# Reading a minibinder's interface with thioredoxin

A phenylalanine sits on an early helix of thioredoxin from Mycobacteriaceae, at a site that takes in neighboring helices and a stretch of strand. Facing it is a 64-residue minibinder with a short opening loop and two helices. Every structure here is a model, and every binding effect is predicted from those models rather than measured.

Target: MTTQDITAERFNETIINNEIVLVDFWASWCGPCRAFAPTFAASSEKHPDVVHAKVDTEAEQQLAAAADIRSIPTLMAFKKGKLVFNQAGALPPAALEELVQKVKEFDIDAAMAEQENGQPE

Starting binder: QLFFSKQLELGIKLSAFMIKNAIKEYKKAKKKGASKKELKKIKKIIITLIKNRKMYKRPLKLLQ

Modelled complex:
């Protein structure tokens, strides 16, 4: 039970109640999505503290539209409920591992504080 | 600058959808007689989503 298939109904709870969530937007007709699935599953086993969620874009068309999904697979990352990464295309295992490490180390509170202070005249 | 600054526009769009769905979930649960504990959990999610959406938006006030 390493990856979670989630619906739009569970999306909010998943994103808000977990510190780090990766989301794989996929569809059953998508060959590259199927090729990426083992890499995503392996990451979920290595990082049990990171939620690895999958969203079927055929089943969740309104969520996919709201997420501006233009091609699949698309990988998103959320930290503390906030979107911090969005990239179309599968990632090789090393790149996905690097992403997880970067998200774990990313200080989103500091980044947001910087944005509020970045309004000089 | 980092991951977050590149995601602001999408965060605004996606958070609007998430808030709308969370409000729908709250209303549905209330109509079905959900416990006060369950309703409080959904309300907390709504509050957090609204807070996050404000953080995606740049400050709109012009002080100068």
């Amino acid at each position: 039970m390493t990856t979670q298939d989630i619906t739009a109904e569970r999306f909010n709870e998943t994103i808000i109640n977990n510190e780090i969530v990766l989301v794989d937007f996929w569809a059953s007709w998508c060959g590259p999505c199927r090729a990426f699935a083992p890499t995503f599953a392996a990451s979920s086993e290595k990082h049990p503290d990171v939620v690895h969620a999958k969203v079927d874009t055929e089943a969740e068309q309104q969520l996919a539209a709201a997420a501006d999904i233009r091609s699949i697979p698309t990988l998103m990352a959320f930290k503390k409920g906030k979107l911090v990464f969005n990239q179309a295309g599968a990632l090789p295992p090393a790149a996905l591992e690097e992403l997880v490490q970067k998200v774990k180390e990313f200080d989103i509170d500091a980044a947001m504080a910087e944005q509020e202070n970045g309004q000089p005249e | 600058q980092l991951f977050f600054s590149k995601q602001l526009e999408l965060g605004i769009k996606l958070s609007a959808f998430m808030i709308k769905n969370a409000i729908k979930e709250y209303k549905k649960a209330k109509k079905k007689g959900a416990s006060k504990k369950e309703l409080k959990k959904i309300k907390k999610i709504i509050i957090t989503l609204i807070k996050n959406r404000k953080m995606y938006k740049r400050p709109l006030k012009l002080l100068q």

Each variant carries one or two swaps in the binder and is compared with the baseline, the best design so far.

## The first helix and the target's Phe11 and Asn12

Together, p.Leu14Ile and p.Glu25Ser may render the binder less potent than the baseline at binding the target. Leu14, midway along the first helix, nestles against the target's Phe11, Ala66, Ala67 and Phe78. Isoleucine, branching closer to the backbone, meets only Ala67 and Met76. Farther along, Ser25 hardly reaches the target's Glu9, and the binder's Lys13 loses a hydrogen bond. Either swap could be responsible.

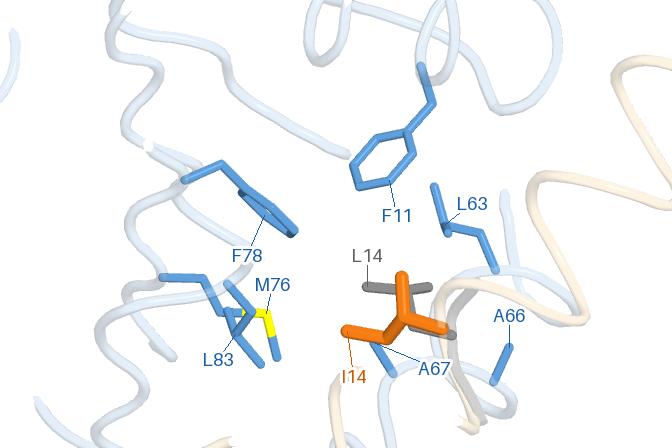
The p.Leu14Ile swap near Phe11, Ala67, Met76 and Phe78, with the old side chain gray, the new one orange and target residues blue. Throughout, dashed lines are the polar contacts of just the one model drawn; only those that persist from model to model count as bonds in the text.

What p.Asn21Met does, basically, is leave predicted binding as it was. On the first helix, Asn21 only grazes the target's Ala8 and Asn12, and methionine grazes just Asn12. The greasier side chain seems to find little to hold, and extra contacts at the binder's Leu2 bring no clear gain.

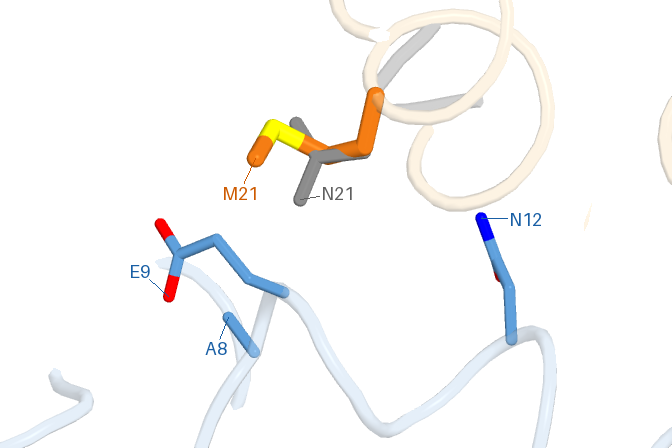
The p.Asn21Met swap beside the target's Ala8, Glu9 and Asn12.

Under p.Ala22Ser, modelled binding is essentially unaffected. Ala22, next along the helix, brushes the target's Asn12, and serine's hydroxyl turns that into a hydrogen bond. Such a bond may do little more than replace one with water, and the binder's Leu14 meanwhile slips off the target's Phe11.

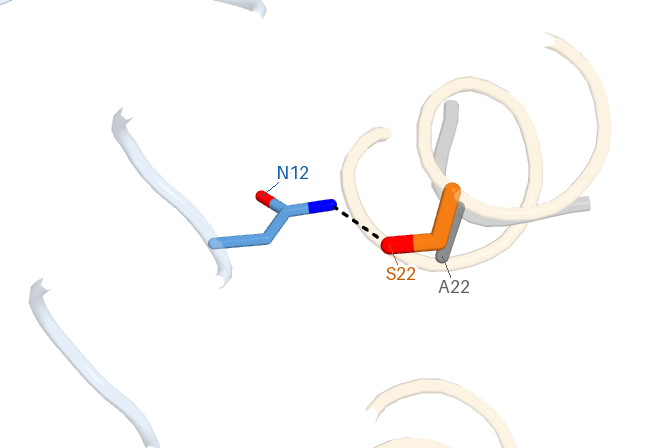
The p.Ala22Ser swap next to the target's Asn12.

Combining p.Leu10Gln with p.Leu14Phe may render the binder far less potent. Leu10 normally lies against the target's Ala67, Leu83 and Asn86, one turn from Leu14. This variant cannot be placed reliably, so its contacts are unknown. Making one leucine polar and the other bulkier plausibly spoils a close hydrophobic fit.

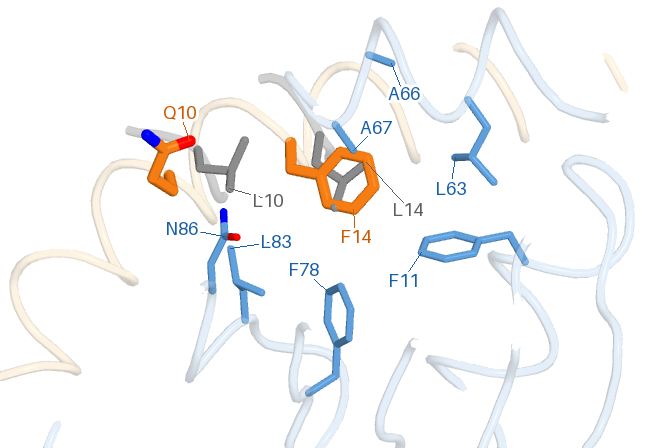
The p.Leu10Gln and p.Leu14Phe swaps among the target's Phe11, Ala67, Phe78 and Leu83.

What p.Leu14Tyr and p.Phe17Ser do is sharply reduce predicted binding. In the baseline, the first helix's Phe17 covers the target's Gln62, Leu63 and Ala66. No dependable pose emerges for the variant. Tyrosine may crowd Leu14's space while serine leaves the neighboring surface bare, but the effects cannot be separated.

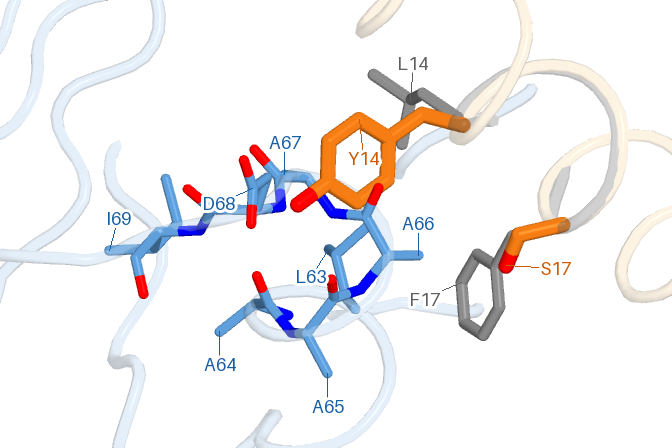
The p.Leu14Tyr and p.Phe17Ser variant laid onto the baseline's pose, near the target's Leu63, Ala66 and Ala67.

Under p.Glu25Met, computed binding is about the same. Methionine rests against the target's Glu9 just as glutamate does. Removing a negative charge beside another might seem helpful, but here that alone appears to buy little.

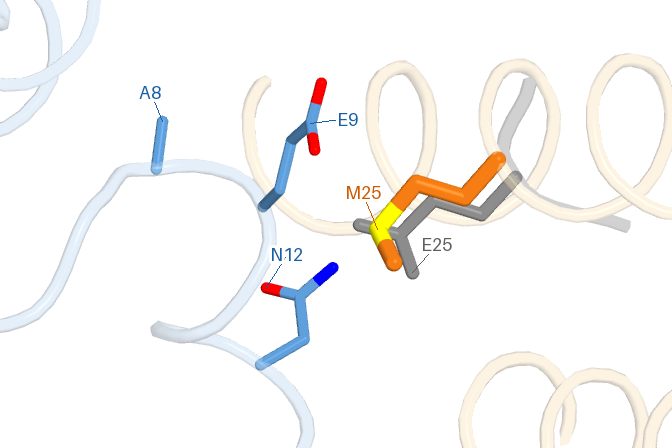
The p.Glu25Met swap by the target's Ala8, Glu9 and Asn12.

The pair p.Leu8Tyr and p.Leu10Phe may render the binder less potent. Near the start of the first helix, Leu8 has no lasting contact, whereas tyrosine reaches the target's Gln115. Phe10 keeps the target's Ala67 and Leu83, trading Asn86 for Asp68 and Met76. However, the binder's Gln7 leaves the target's Val84 and Phe85, and its Lys13 loses a salt bridge to Asp68. The rings seem to make room at their neighbors' expense.

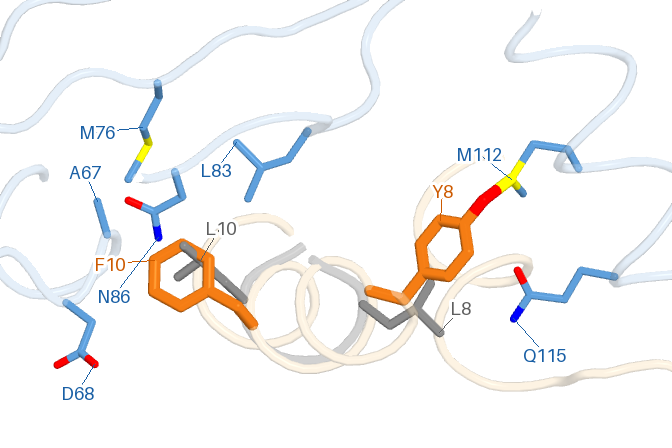
The p.Leu8Tyr and p.Leu10Phe swaps with the target's Ala67, Asp68, Met76, Leu83 and Gln115.

What p.Met18Gly does is reduce expected binding. From the middle of the first helix, Met18 lies across the target's Phe11, Asn12 and Ile15. Glycine keeps the backbone hydrogen bond to Asn12 but gives up all that packing, and the binder's Leu14 also loses Phe11. The missing hydrophobic cover is a likely cause, and glycine tends to loosen helices too.

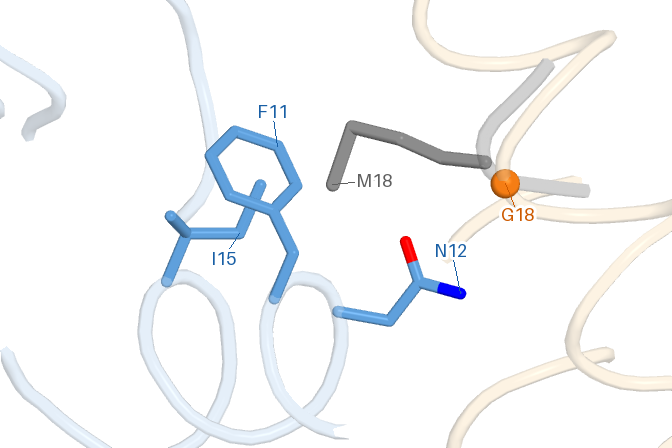
The p.Met18Gly swap facing the target's Phe11, Asn12 and Ile15.

## Both helices and the opening loop

Under p.Lys13Ile with p.Leu49Glu, predicted binding is much worse. The binder's Lys13 ordinarily pairs with the target's Asp68, hydrogen-bonds to the Ala65 backbone and leans on Ala66. Leu49, on the second helix, touches the target's Ile16. The variant's placement is uncertain, but each swap looks mismatched: one removes a complementary charge, and the other adds a charge at a greasy contact.

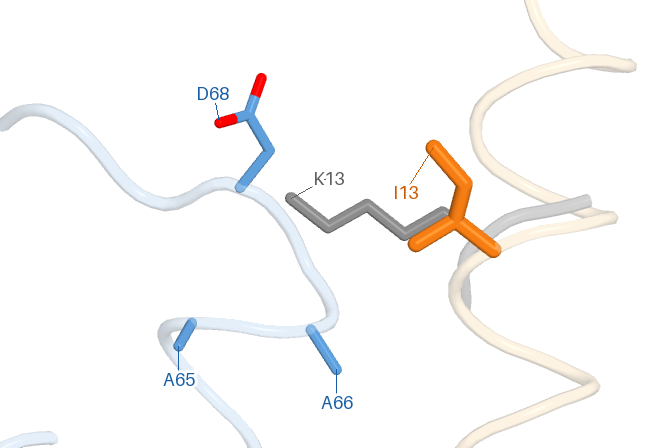
The p.Lys13Ile swap near the target's Ala65, Ala66 and Asp68.

Pairing p.Leu2Val with p.Leu14Glu may render the binder far less potent. Leu2, in the opening loop, touches the target's Phe106 in the baseline, but this variant yields no trustworthy arrangement. Burying glutamate in Leu14's nonpolar surroundings would probably be costly, though the shorter valine may contribute. The starting design remains the baseline.

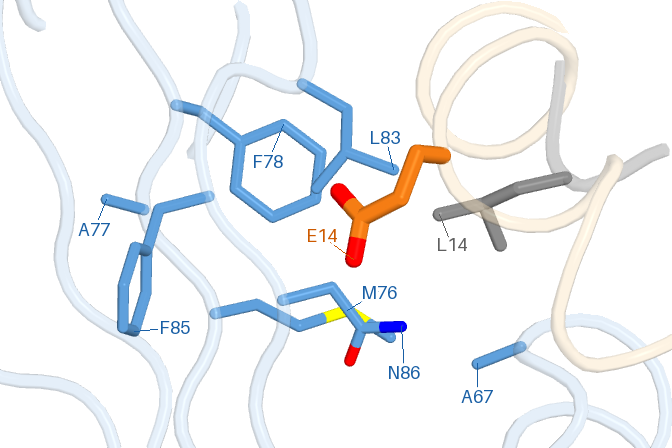
The p.Leu14Glu swap laid onto the baseline's pose, near the target's Ala67, Met76, Phe78 and Leu83.

## The first helix along the target's Glu9 and Leu63

What p.Leu8Glu and p.Glu25Arg do is weaken modelled binding. Position 8 still has no stable partner, while Arg25 trades contact with the target's Glu9 for a salt bridge to Glu13. Elsewhere, the binder's Phe4 lets go of the target's Phe106 and Met112. An exposed salt bridge may be poor compensation for that hydrophobic contact.

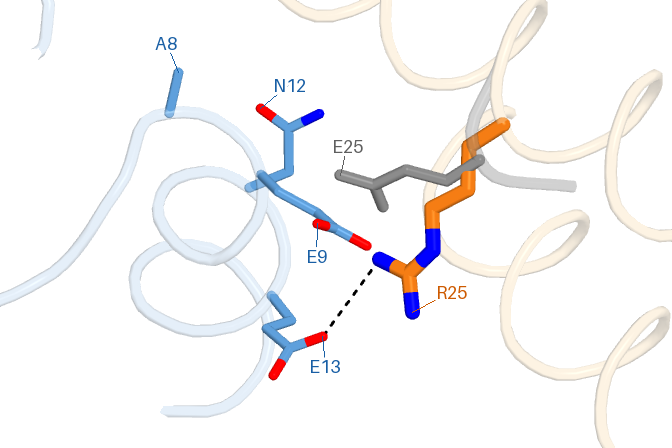
The p.Glu25Arg swap beside the target's Glu9, Asn12 and Glu13.

Under p.Phe17Tyr with p.Glu25Gln, predicted binding is better, and this variant becomes the baseline. Tyr17 keeps the ring contacts with the target's Gln62, Leu63 and Ala66. Gln25 stays against Glu9 and adds a hydrogen bond to its backbone, something an amide can donate and a carboxylate cannot. The binder's Asn21 also bonds to the target's Ala8 backbone, and its Arg58 reaches Glu116. The swaps share the credit.

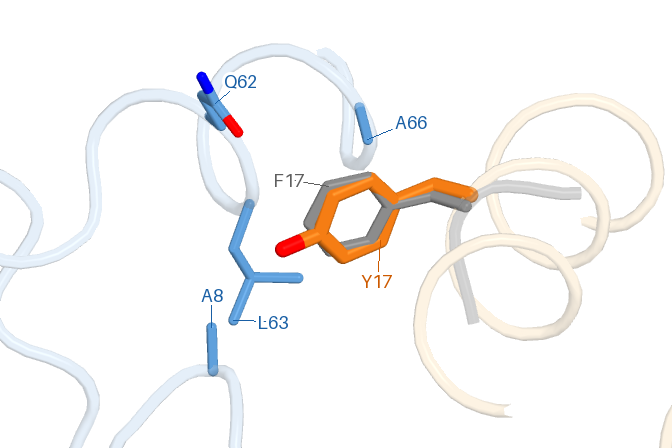
The p.Phe17Tyr swap over the target's Gln62, Leu63 and Ala66.

The swap p.Met18Tyr may render the binder far less potent than this baseline. The model cannot settle on a pose. Where flexible methionine fits against the target's Phe11, Asn12 and Ile15, a rigid ring may be too big. Taken with the glycine result, this suggests a space that needs filling without crowding.

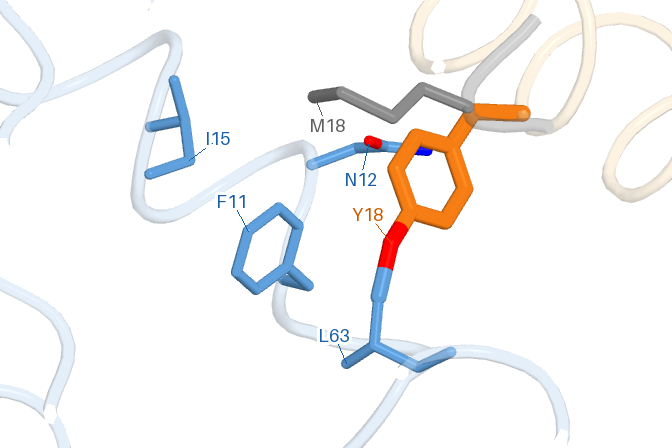
The p.Met18Tyr swap among the target's Phe11, Asn12, Ile15 and Leu63.

What p.Ala22Lys does is cut predicted binding steeply. Where alanine skims the target's Asn12, lysine reaches the Glu9 backbone with a hydrogen bond. But the binder's Asn21, Gln25 and Asn52 lose theirs to the backbones of the target's Ala8, Glu9 and Gly81. The long side chain apparently disturbs how both helices sit.

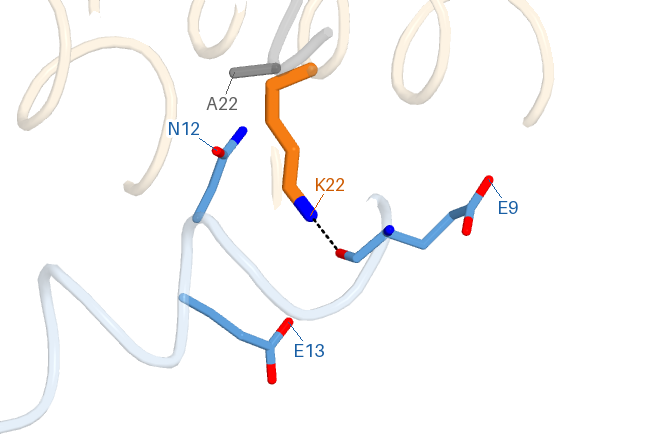
The p.Ala22Lys swap near the target's Glu9, Asn12 and Glu13.

Under p.Ala22Tyr, expected binding is also far worse, with no reliable pose to inspect. Since serine is tolerated here and neither lysine nor tyrosine is, the gap beside the target's Asn12 probably admits only small side chains.

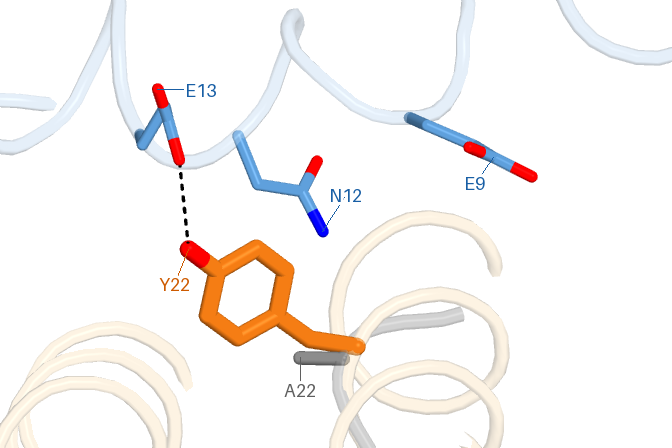
The p.Ala22Tyr swap facing the target's Glu9, Asn12 and Glu13.

## The strand around the target's Val84

The swap p.Gln7Val may render the binder more potent, and it is carried forward. Early in the first helix, both glutamine and valine lie against the target's Leu83, Val84 and Phe85. The partners are unchanged, but a compact nonpolar side chain presumably suits this greasy strand better than an amide. The binder's Phe4 drops its contact with the target's Lys82.

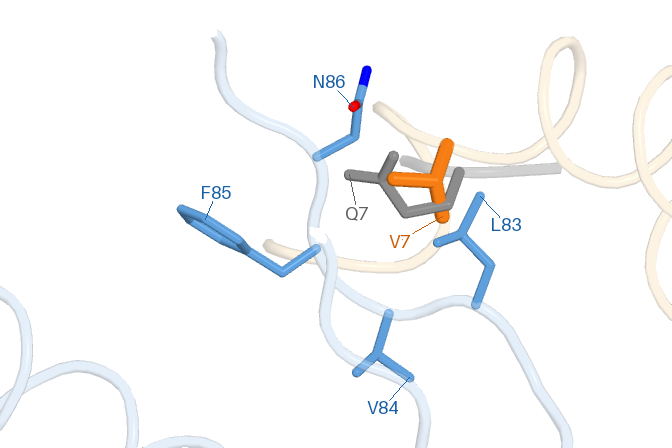
The p.Gln7Val swap against the target's Leu83, Val84 and Phe85.

What p.Phe3Met does is boost modelled binding, so it joins the baseline. In the opening loop, Phe3 contacts the target's Val84, Phe85, Leu99 and Lys102. Methionine keeps Val84, adds a backbone-to-backbone hydrogen bond with it, and turns toward Lys82, Phe106, Ile108 and Met112. The binder's Leu2 takes over Phe85 and Lys102 and adds Val103, while its Phe4 leaves Ile108. The flexible side chain seems to let the loop reseat along the strand.

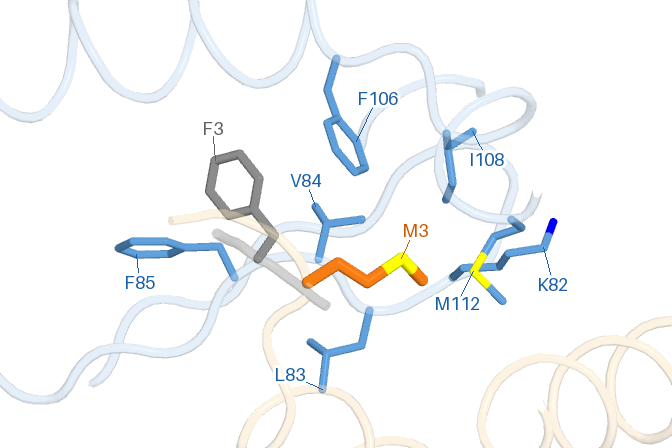
The p.Phe3Met swap among the target's Val84, Phe85, Phe106, Ile108 and Met112.

## The second helix, from the target's Ile16 to Gln115

Under p.Phe4Gly with p.Thr48Ile, predicted binding is better, and both swaps stay. By now the loop's Phe4 has no persistent target contact, and glycine has none either. On the second helix, Ile48 meets the target's Ile16 as threonine does, but with a wholly nonpolar side chain. Better hydrophobic matching or a freer loop could explain the gain, and the contacts do not say which.

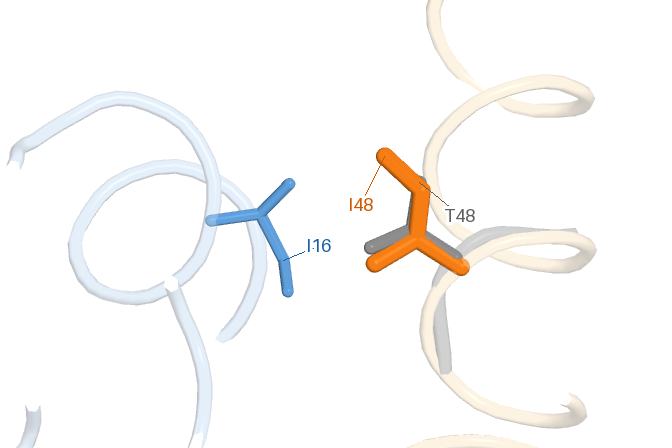
The p.Thr48Ile swap beside the target's Ile16.

The swap p.Pro59Arg may render the binder more potent, and it is kept. Late in the second helix, Pro59 touches the target's Gln115, while arginine extends to Met112 as well. No salt bridge appears, so the benefit may come from its longer reach or from removing a proline that strains the helix.

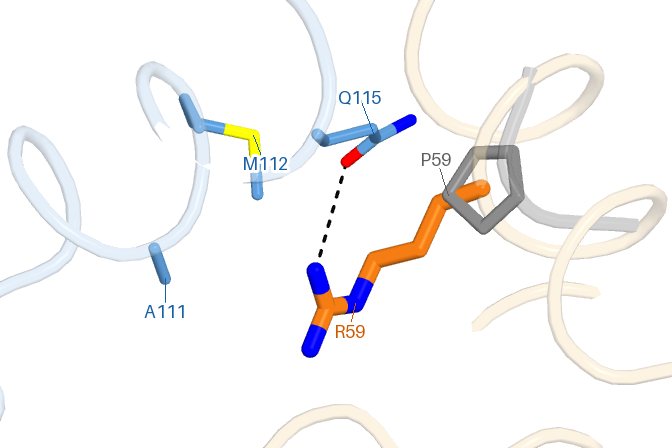
The p.Pro59Arg swap near the target's Ala111, Met112 and Gln115.

## What this thioredoxin wants from a binder

The best design overall carries p.Phe3Met, p.Phe4Gly, p.Gln7Val, p.Phe17Tyr, p.Glu25Gln, p.Thr48Ile and p.Pro59Arg. It is predicted to bind far better than the starting design, with a confidently modelled interface.

Final binder: QLMGSKVLELGIKLSAYMIKNAIKQYKKAKKKGASKKELKKIKKIIIILIKNRKMYKRRLKLLQ

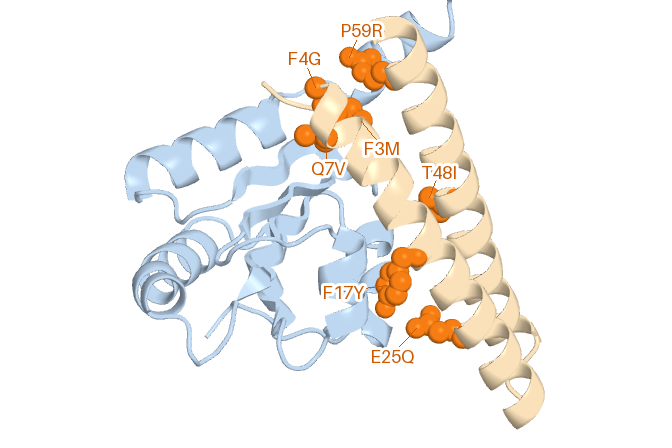
The whole final complex, with the target pale blue, the binder pale orange and side chains that differ from the start as orange spheres.

The predictions favor a first helix with a closely fitted hydrophobic face: Leu10, Leu14 and Met18 against the target's Ala67, Phe78, Phe11 and Ile15, and an aromatic ring at 17 over Leu63. Polar partners sit alongside, with Lys13 at the target's Asp68, and Asn21 and Gln25 bonding to its backbone. The evidence for positions 10, 13, 14 and 17 comes only from paired swaps.

Around the target's Val84, the models prefer nonpolar side chains, with compact Val7 and flexible Met3 beside Leu2. On the second helix, they favor aliphatic residues at 45, 48 and 49 around the target's Ile16, and arginine over proline at 59. Asn52 and Tyr56 hold the backbone of the target's Gly81 and Leu83 in the final model.

The predictions argue against large side chains at binder position 22, glycine or tyrosine at 18 and, more tentatively, rings or polar groups in place of the leucines at 10 and 14. They also give little reason to chase a new hydrogen bond or salt bridge when established contacts are lost in exchange.